# Editing a nanobody against ribosomal protein bS18

The target is bS18, a bacterial protein of the small ribosomal subunit.

Target sequence: MAGRKGGRGKRRKVCYFTANNITHIDYKDVDLLKKFISERGKILPRRVTGTSAKYQRKLTVAIKRARQMALLPYVADE

The binder is a nanobody, numbered sequentially rather than by an antibody scheme.

Starting design: QVQLQESGGGLVQAGGSLRLSCAAAGRLFSDSSMGWFRQAPGKEREFVGTMRWGSGTTYYADSVKGRFIISRDNAKNTVYLQMNSLKPEDTAVYYCAAVQFDSSYGRWEQYWGQGTQVTVSS

Co-folded model of the target and the binder:
């Protein structure tokens, strides 16, 4: 029933990358990337953040690269 | 919540210049963005350009690269669109937009102004 929800357009969940015409996701952009991981460091699913499927894949690559470069944490689990 | 108000639209001859302004009321964060979309009659709204609020990093549509420049005035909470070398195909209603993270819902949301008309004559 997409039409009913579309009628409440005061504000709208969006893909950050699509809305800003961002095609390359910089793994060094730690402040941005932090918004896409949980408090425990897990990559948040696209249904939560609104990220498109295309950019979720690129985002995952960028986050994993940032972890390898010690810019972002790995999942905090014991 | 962010409230946006555009100004500066008008009629200009091809090859001319025009500067649009968009003042934001409300809180902006470093990872927020402000920018511009446009909609010509009978066409879908299209991306023009955006600026990351904290860093000032800009992104532009290919059709306007090199002709349009986004800048800001932090003290006035305002973003500008300097439009140079205007063409008739730049004729449209120009909308200011902001993208901001809503920490309560964990998602990015987009806010819109009311639009300002730009008409470029031959």

The site on the target includes a basic loop from G9 to V14, helical residues such as Y16, N20, L32, K35, F36, V48 and T49, and loop residues N21, I22, D29 and L44. All structures and effects on binding here are a model's estimates, not measurements. Each mutant is compared with the parent, meaning the best design so far.

## Y to K at position 111

The binder's Y111, in CDR3, rests against the target's R11. Is predicted binding impaired by lysine here?

Result: Yes, it is impaired, and the model finds no reliable pose. Lysine probably trades a useful ring surface for a charge that repels R11.

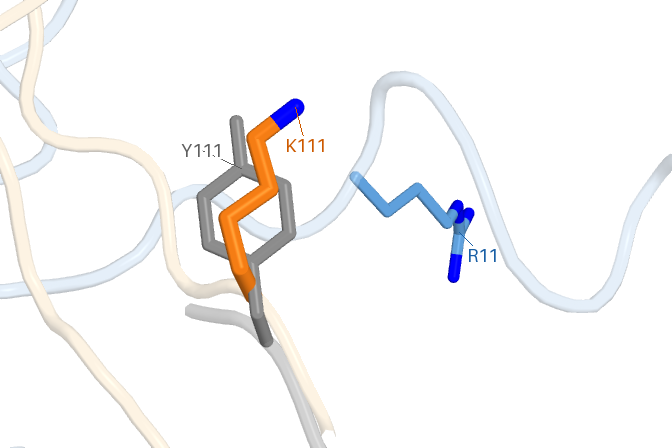
Y to K at position 111 beside target R11, with the old side chain gray, the new one orange and target residues blue. Dashes in these pictures mark polar contacts in a single prediction; only those that persist from model to model count as bonds in the text.

## E to K at position 109

The binder's E109, in CDR3, lies against target R11 and forms a salt bridge with it. Is the lysine mutant predicted to be the better binder?

Result: No, it is predicted to be far worse, with no dependable pose. Reversing the charge likely sets up repulsion with the target's basic loop.

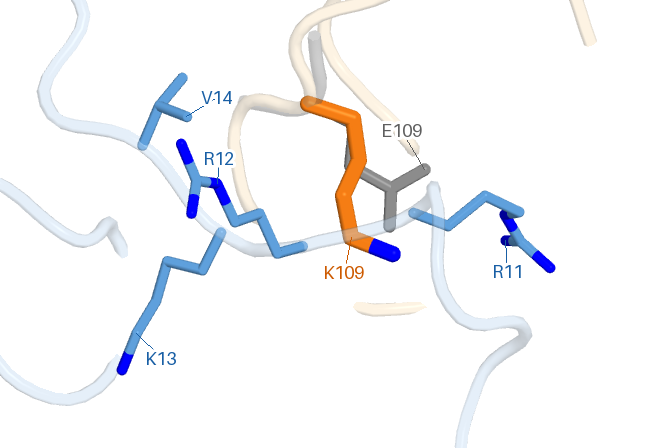
E to K at position 109, with target R11, R12, K13 and V14.

## W to V at position 108

The binder's W108, in CDR3, makes a backbone-to-backbone hydrogen bond with target V14 and contacts Y16, L32, K35 and F36. Does valine weaken or strengthen the modelled grip?

Result: It weakens the predicted grip greatly, and the pose becomes uncertain. Valine is presumably much too small to fill this largely hydrophobic patch.

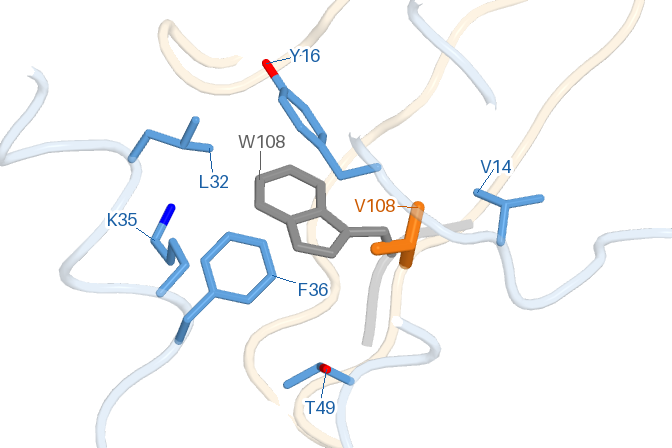
W to V at position 108, overlaid on the parent's pose, with target V14, Y16, L32, K35 and F36.

## D to P at position 31

The binder's D31, in CDR1, forms a salt bridge with target K35, and its backbone hydrogen-bonds to Y16. Is the proline mutant expected to be at least as good as the parent?

Result: No, it falls short in the prediction and has no convincing pose. Proline cannot pair with the charge of K35, and it may also distort the backbone.

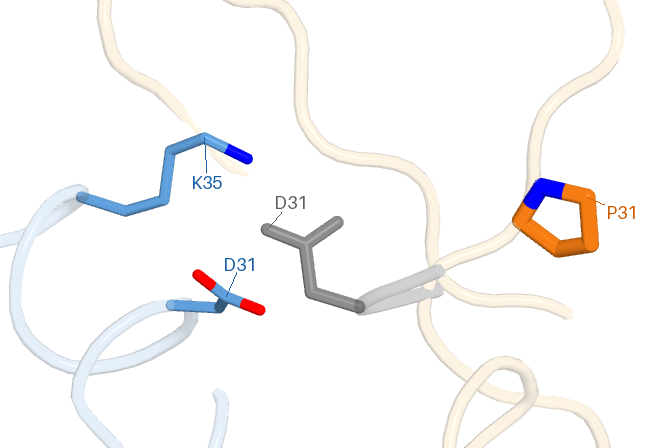
D to P at binder position 31, overlaid on the parent's pose, with the target's own D31 and K35.

## D to L at position 31

This edit replaces the same binder aspartate, the partner of target K35 and Y16. Does computed binding drop with leucine?

Result: Yes, it drops, again without a trustworthy pose. Leucine allows an ordinary backbone, so the missing negative charge is the likelier common cause.

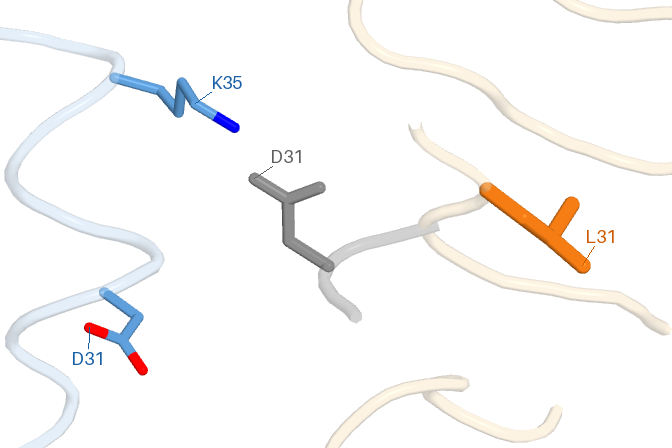
D to L at binder position 31, overlaid on the parent's pose, with the target's D31 and K35.

## E to I at position 109

The binder's E109 offers target R11 both side-chain contact and an opposite charge. Is predicted binding impaired by isoleucine?

Result: Not at all; it is enhanced, and this mutant becomes the parent. I109 sits against target R11 and R12, perhaps suiting the nonpolar stems of these arginines. The salt bridge appears dispensable, which suggests that lysine's problem here is its positive charge.

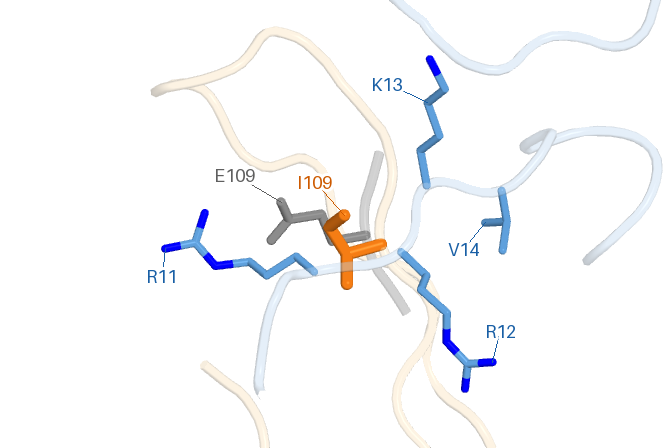
E to I at position 109, with target R11, R12, K13 and V14.

## D to Y at position 31

In the new parent, the binder's D31 still pairs with target K35 and bonds to Y16. Is the tyrosine mutant predicted to bind better?

Result: No, it is predicted to bind worse. Y31 keeps the backbone hydrogen bond and leans on K35, but the salt bridge is gone. All three replacements point to a need for the charge.

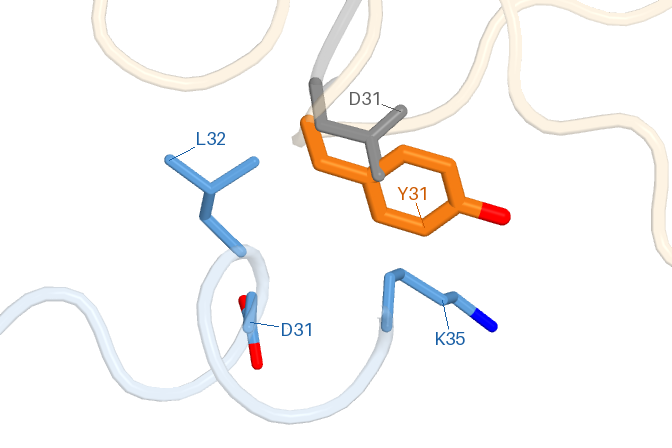
D to Y at binder position 31, with the target's D31, L32 and K35.

## T to D at position 50

The binder's T50, in CDR2, touches target N20 and hydrogen-bonds to it. Does aspartate weaken or strengthen the modelled hold?

Result: It weakens the predicted hold sharply, leaving no reliable pose. Aspartate loses the hydroxyl's ability to donate a hydrogen bond and may bury a charge against a neutral partner.

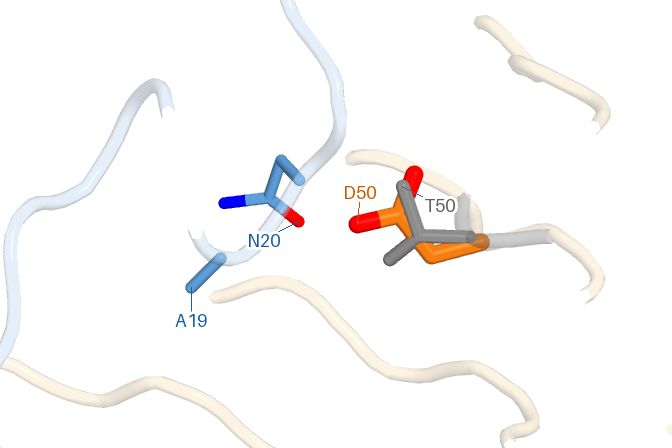
T to D at position 50, overlaid on the parent's pose, with target A19 and N20.

## V to F at position 99

The binder's V99, in CDR3, nestles against target Y16. With matching the parent as the bar, is the phenylalanine mutant expected to clear it?

Result: No, it is predicted to fall far short, and the model cannot place it with confidence. The space beside Y16 is probably too tight for a ring.

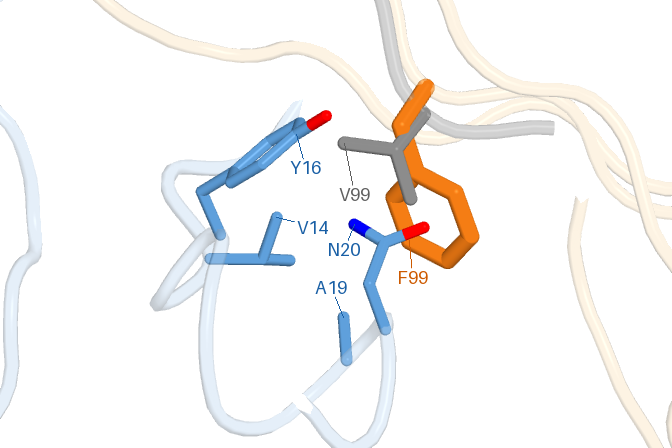
V to F at position 99, with target V14, Y16, A19 and N20.

## W to F at position 108

The binder's W108 bonds to the backbone of target V14 and covers Y16, L32, K35 and F36. Does computed binding drop with phenylalanine?

Result: Yes, it drops. F108 keeps all these partners, and binder R107 gains a hydrogen bond to the backbone of target V48, so the contacts alone do not explain the loss. Taken with valine, the result suggests that the patch favors tryptophan's larger surface.

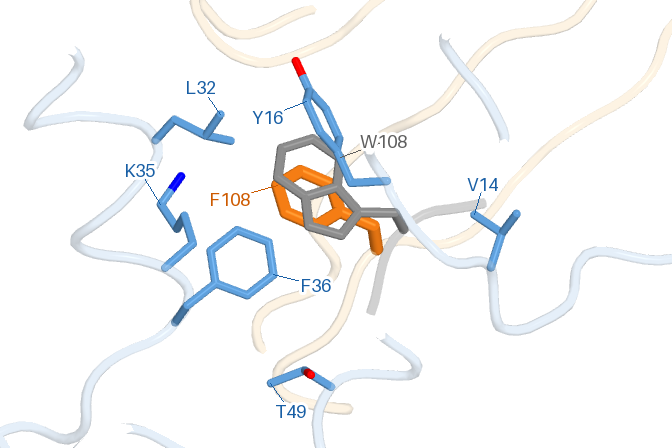
W to F at position 108, with target V14, Y16, L32, K35 and F36.

## F to Y at position 101

The binder's F101, in CDR3, lies along target K35. Is predicted binding impaired by tyrosine?

Result: Yes, it is impaired. Y101 still touches K35, so no lost contact accounts for this. The added hydroxyl may be unwelcome where a nonpolar ring suffices.

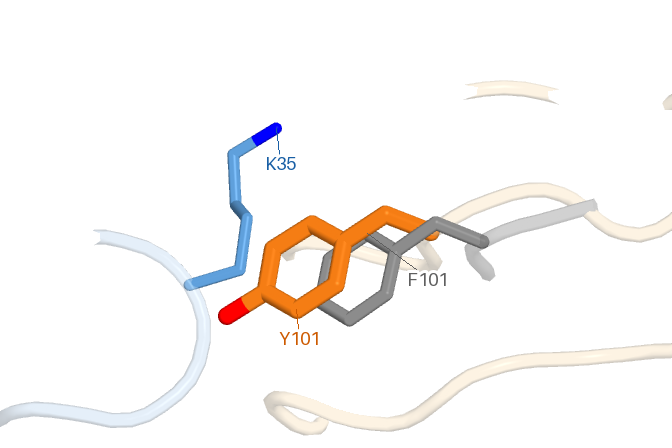
F to Y at position 101, with target K35.

## R to K at position 107

The binder's R107, in CDR3, contacts target K13 and T49, with its charge near that of K13. Is the lysine mutant predicted to be the better binder?

Result: No, it is predicted to be worse. K107 keeps the contact with K13 but loses T49. Arginine's reach and broad, flat tip may be needed to span both.

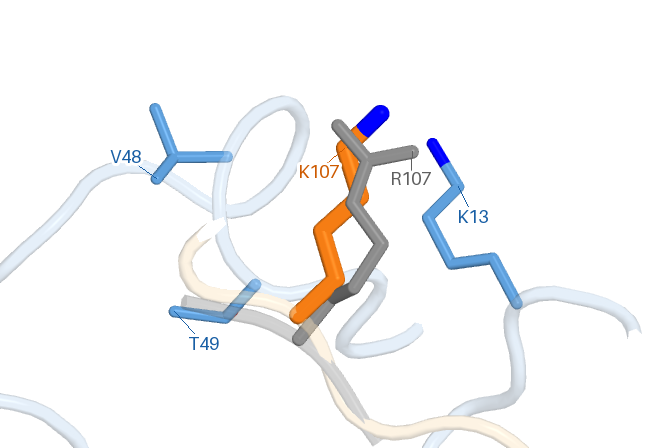
R to K at position 107, with target K13, V48 and T49.

## S to D at position 103

The binder's S103, in CDR3, has no consistent contact with the target. Does aspartate weaken or strengthen the modelled grip?

Result: It weakens the predicted grip. D103 finds no lasting partner either, so the contacts offer no explanation. Adding negative charge does not automatically help against a basic target.

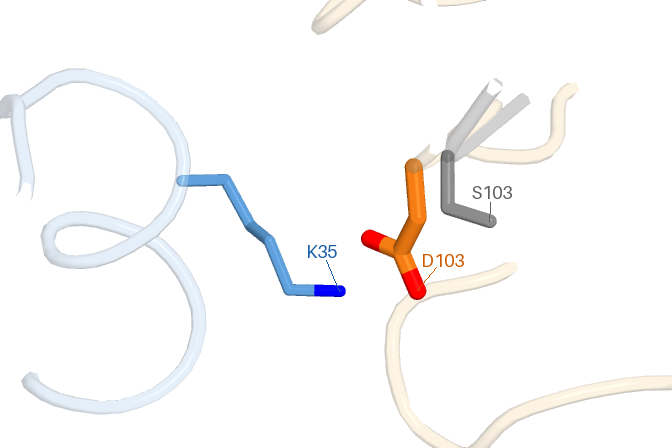
S to D at position 103, with target K35.

## G to K at position 106

The binder's G106, in CDR3, only grazes target V48 and T49. Is the lysine mutant expected to do at least as well as the parent?

Result: Yes, it surpasses the parent in the prediction and takes its place. K106 reaches target L44. Its long hydrocarbon stem probably supplies packing that glycine cannot, while its charged tip may stay in water.

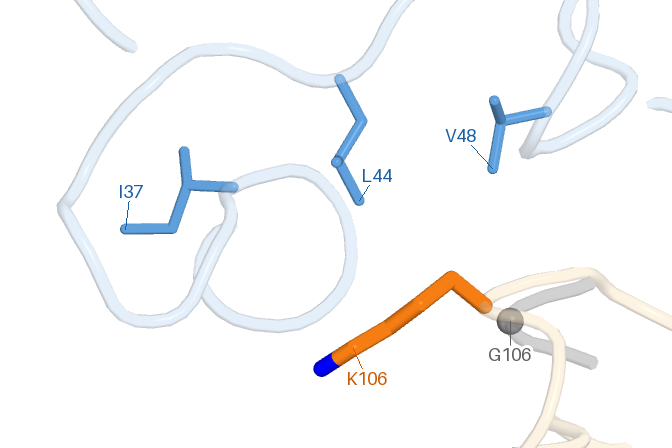
G to K at position 106, with target I37, L44 and V48.

## R to I at position 107

Now next to K106, the binder's R107 rests on target K13 and T49. Does computed binding drop with isoleucine?

Result: Yes, it drops. I107 touches only K13. As with lysine, the contact with T49 disappears, which again suggests that length and shape matter here.

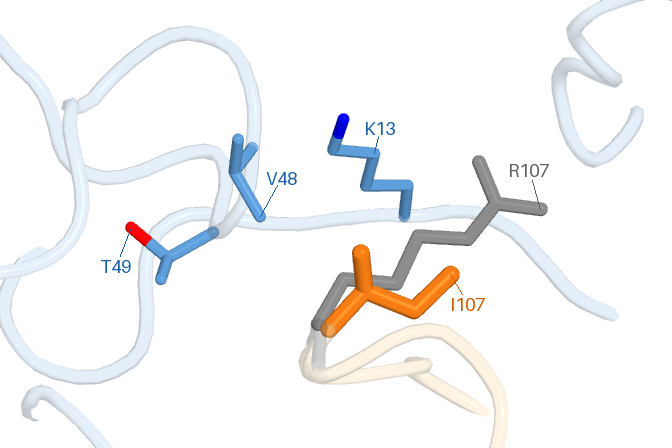
R to I at position 107, with target K13, V48 and T49.

## T to S at position 50

The binder's T50 presses against target N20 and shares a hydrogen bond with it. Is predicted binding impaired by serine?

Result: No, it is enhanced, and this mutant becomes the parent. S50 hydrogen-bonds to both the side chain and the backbone of N20. Removing the methyl group likely lets the hydroxyl settle better, while keeping the donor that aspartate lacks.

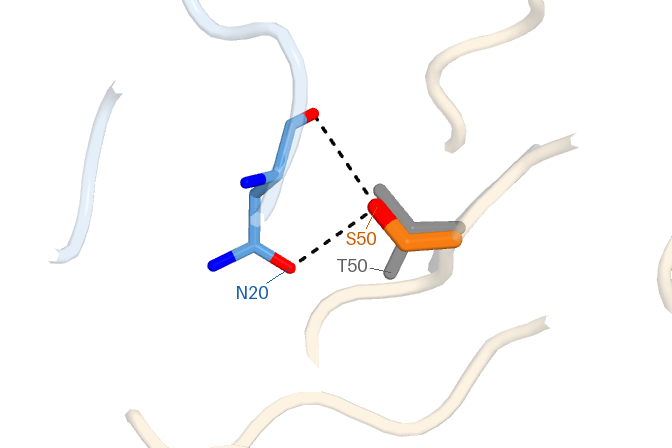
T to S at position 50, with target N20.

## R to I at position 107, with S50 present

In this parent, the binder's R107 contacts target K13 and T49 and sits close to the positive charge of K13. Is the isoleucine mutant predicted to bind better in this setting?

Result: No, it is predicted to bind worse. I107 again retains only K13. Any relief from charge repulsion seems too small to make up for losing T49.

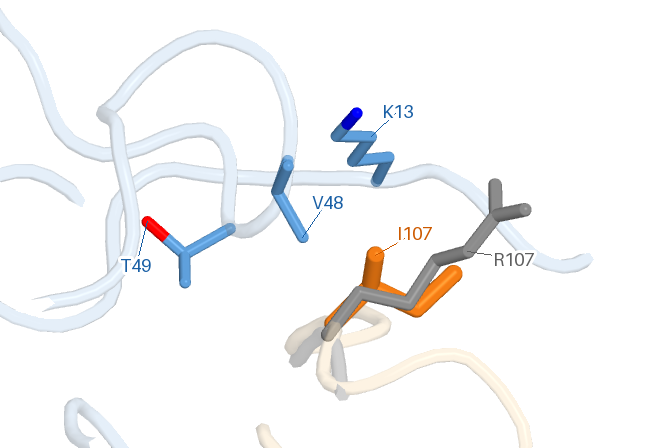
R to I at position 107, with target K13, V48 and T49.

## F to Q at position 101

The binder's F101 lays its ring against target K35. Does glutamine weaken or strengthen the modelled hold?

Result: It weakens the predicted hold. Q101 still touches K35 and adds a hydrogen bond to its backbone. Binder D31 also gains packing against K35, but binder R107 loses target T49. Together with tyrosine, this suggests that a nonpolar ring serves better than added polarity.

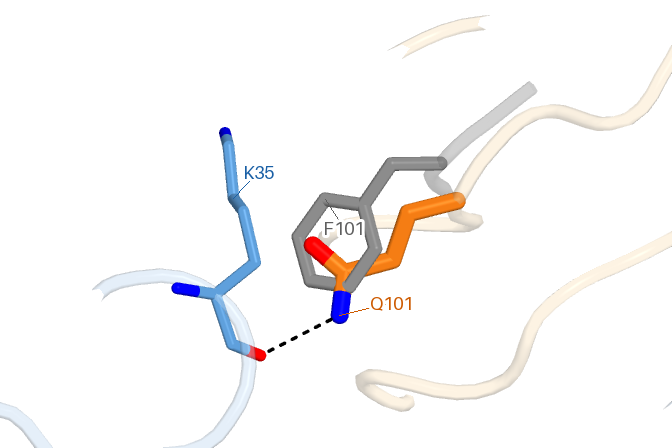
F to Q at position 101, with target K35.

## The resulting design

The best design carries E to I at position 109, G to K at position 106 and T to S at position 50. It is predicted to bind far better than the starting design, and the model is confident of its interface.

Final sequence: QVQLQESGGGLVQAGGSLRLSCAAAGRLFSDSSMGWFRQAPGKEREFVGSMRWGSGTTYYADSVKGRFIISRDNAKNTVYLQMNSLKPEDTAVYYCAAVQFDSSYKRWIQYWGQGTQVTVSS

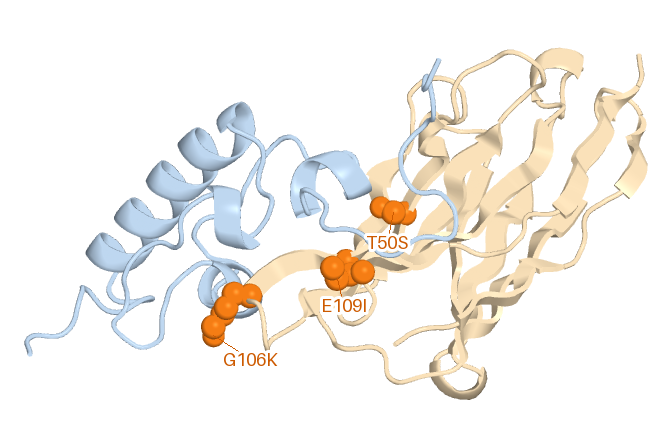
The final complex, with the target pale blue, the binder pale orange and side chains that differ from the start as orange spheres.

## What this target wants from a binder

The predictions favor an interface led by CDR3. Binder W108 covers the target's patch of Y16, L32, K35 and F36, and the backbones of W108 and Q110 pair with target V14 and R12. Around this core, the favored binder residues are a compact valine at 99 against target Y16, phenylalanine at 101 against K35, lysine at 106 reaching L44, and arginine at 107 spanning K13 and T49. Target R11 is best served by uncharged partners, isoleucine at 109 and tyrosine at 111.

Outside CDR3, the predictions favor aspartate at binder position 31 for target K35, and serine's small hydroxyl at 50 for N20. Binder S33, F47, R52 and Y59 also meet the target, around N20 to I22 and at D29, but their preferences are untested.

The predictions argue against positive charge at 109 or 111, aspartate at 50 or 103, a bulky ring at 99, a smaller residue at 108, added polarity at 101, and giving up D31 or R107. Charge appears to help or hurt according to its immediate neighbors, so the target's overall basic character is a poor guide to any single edit.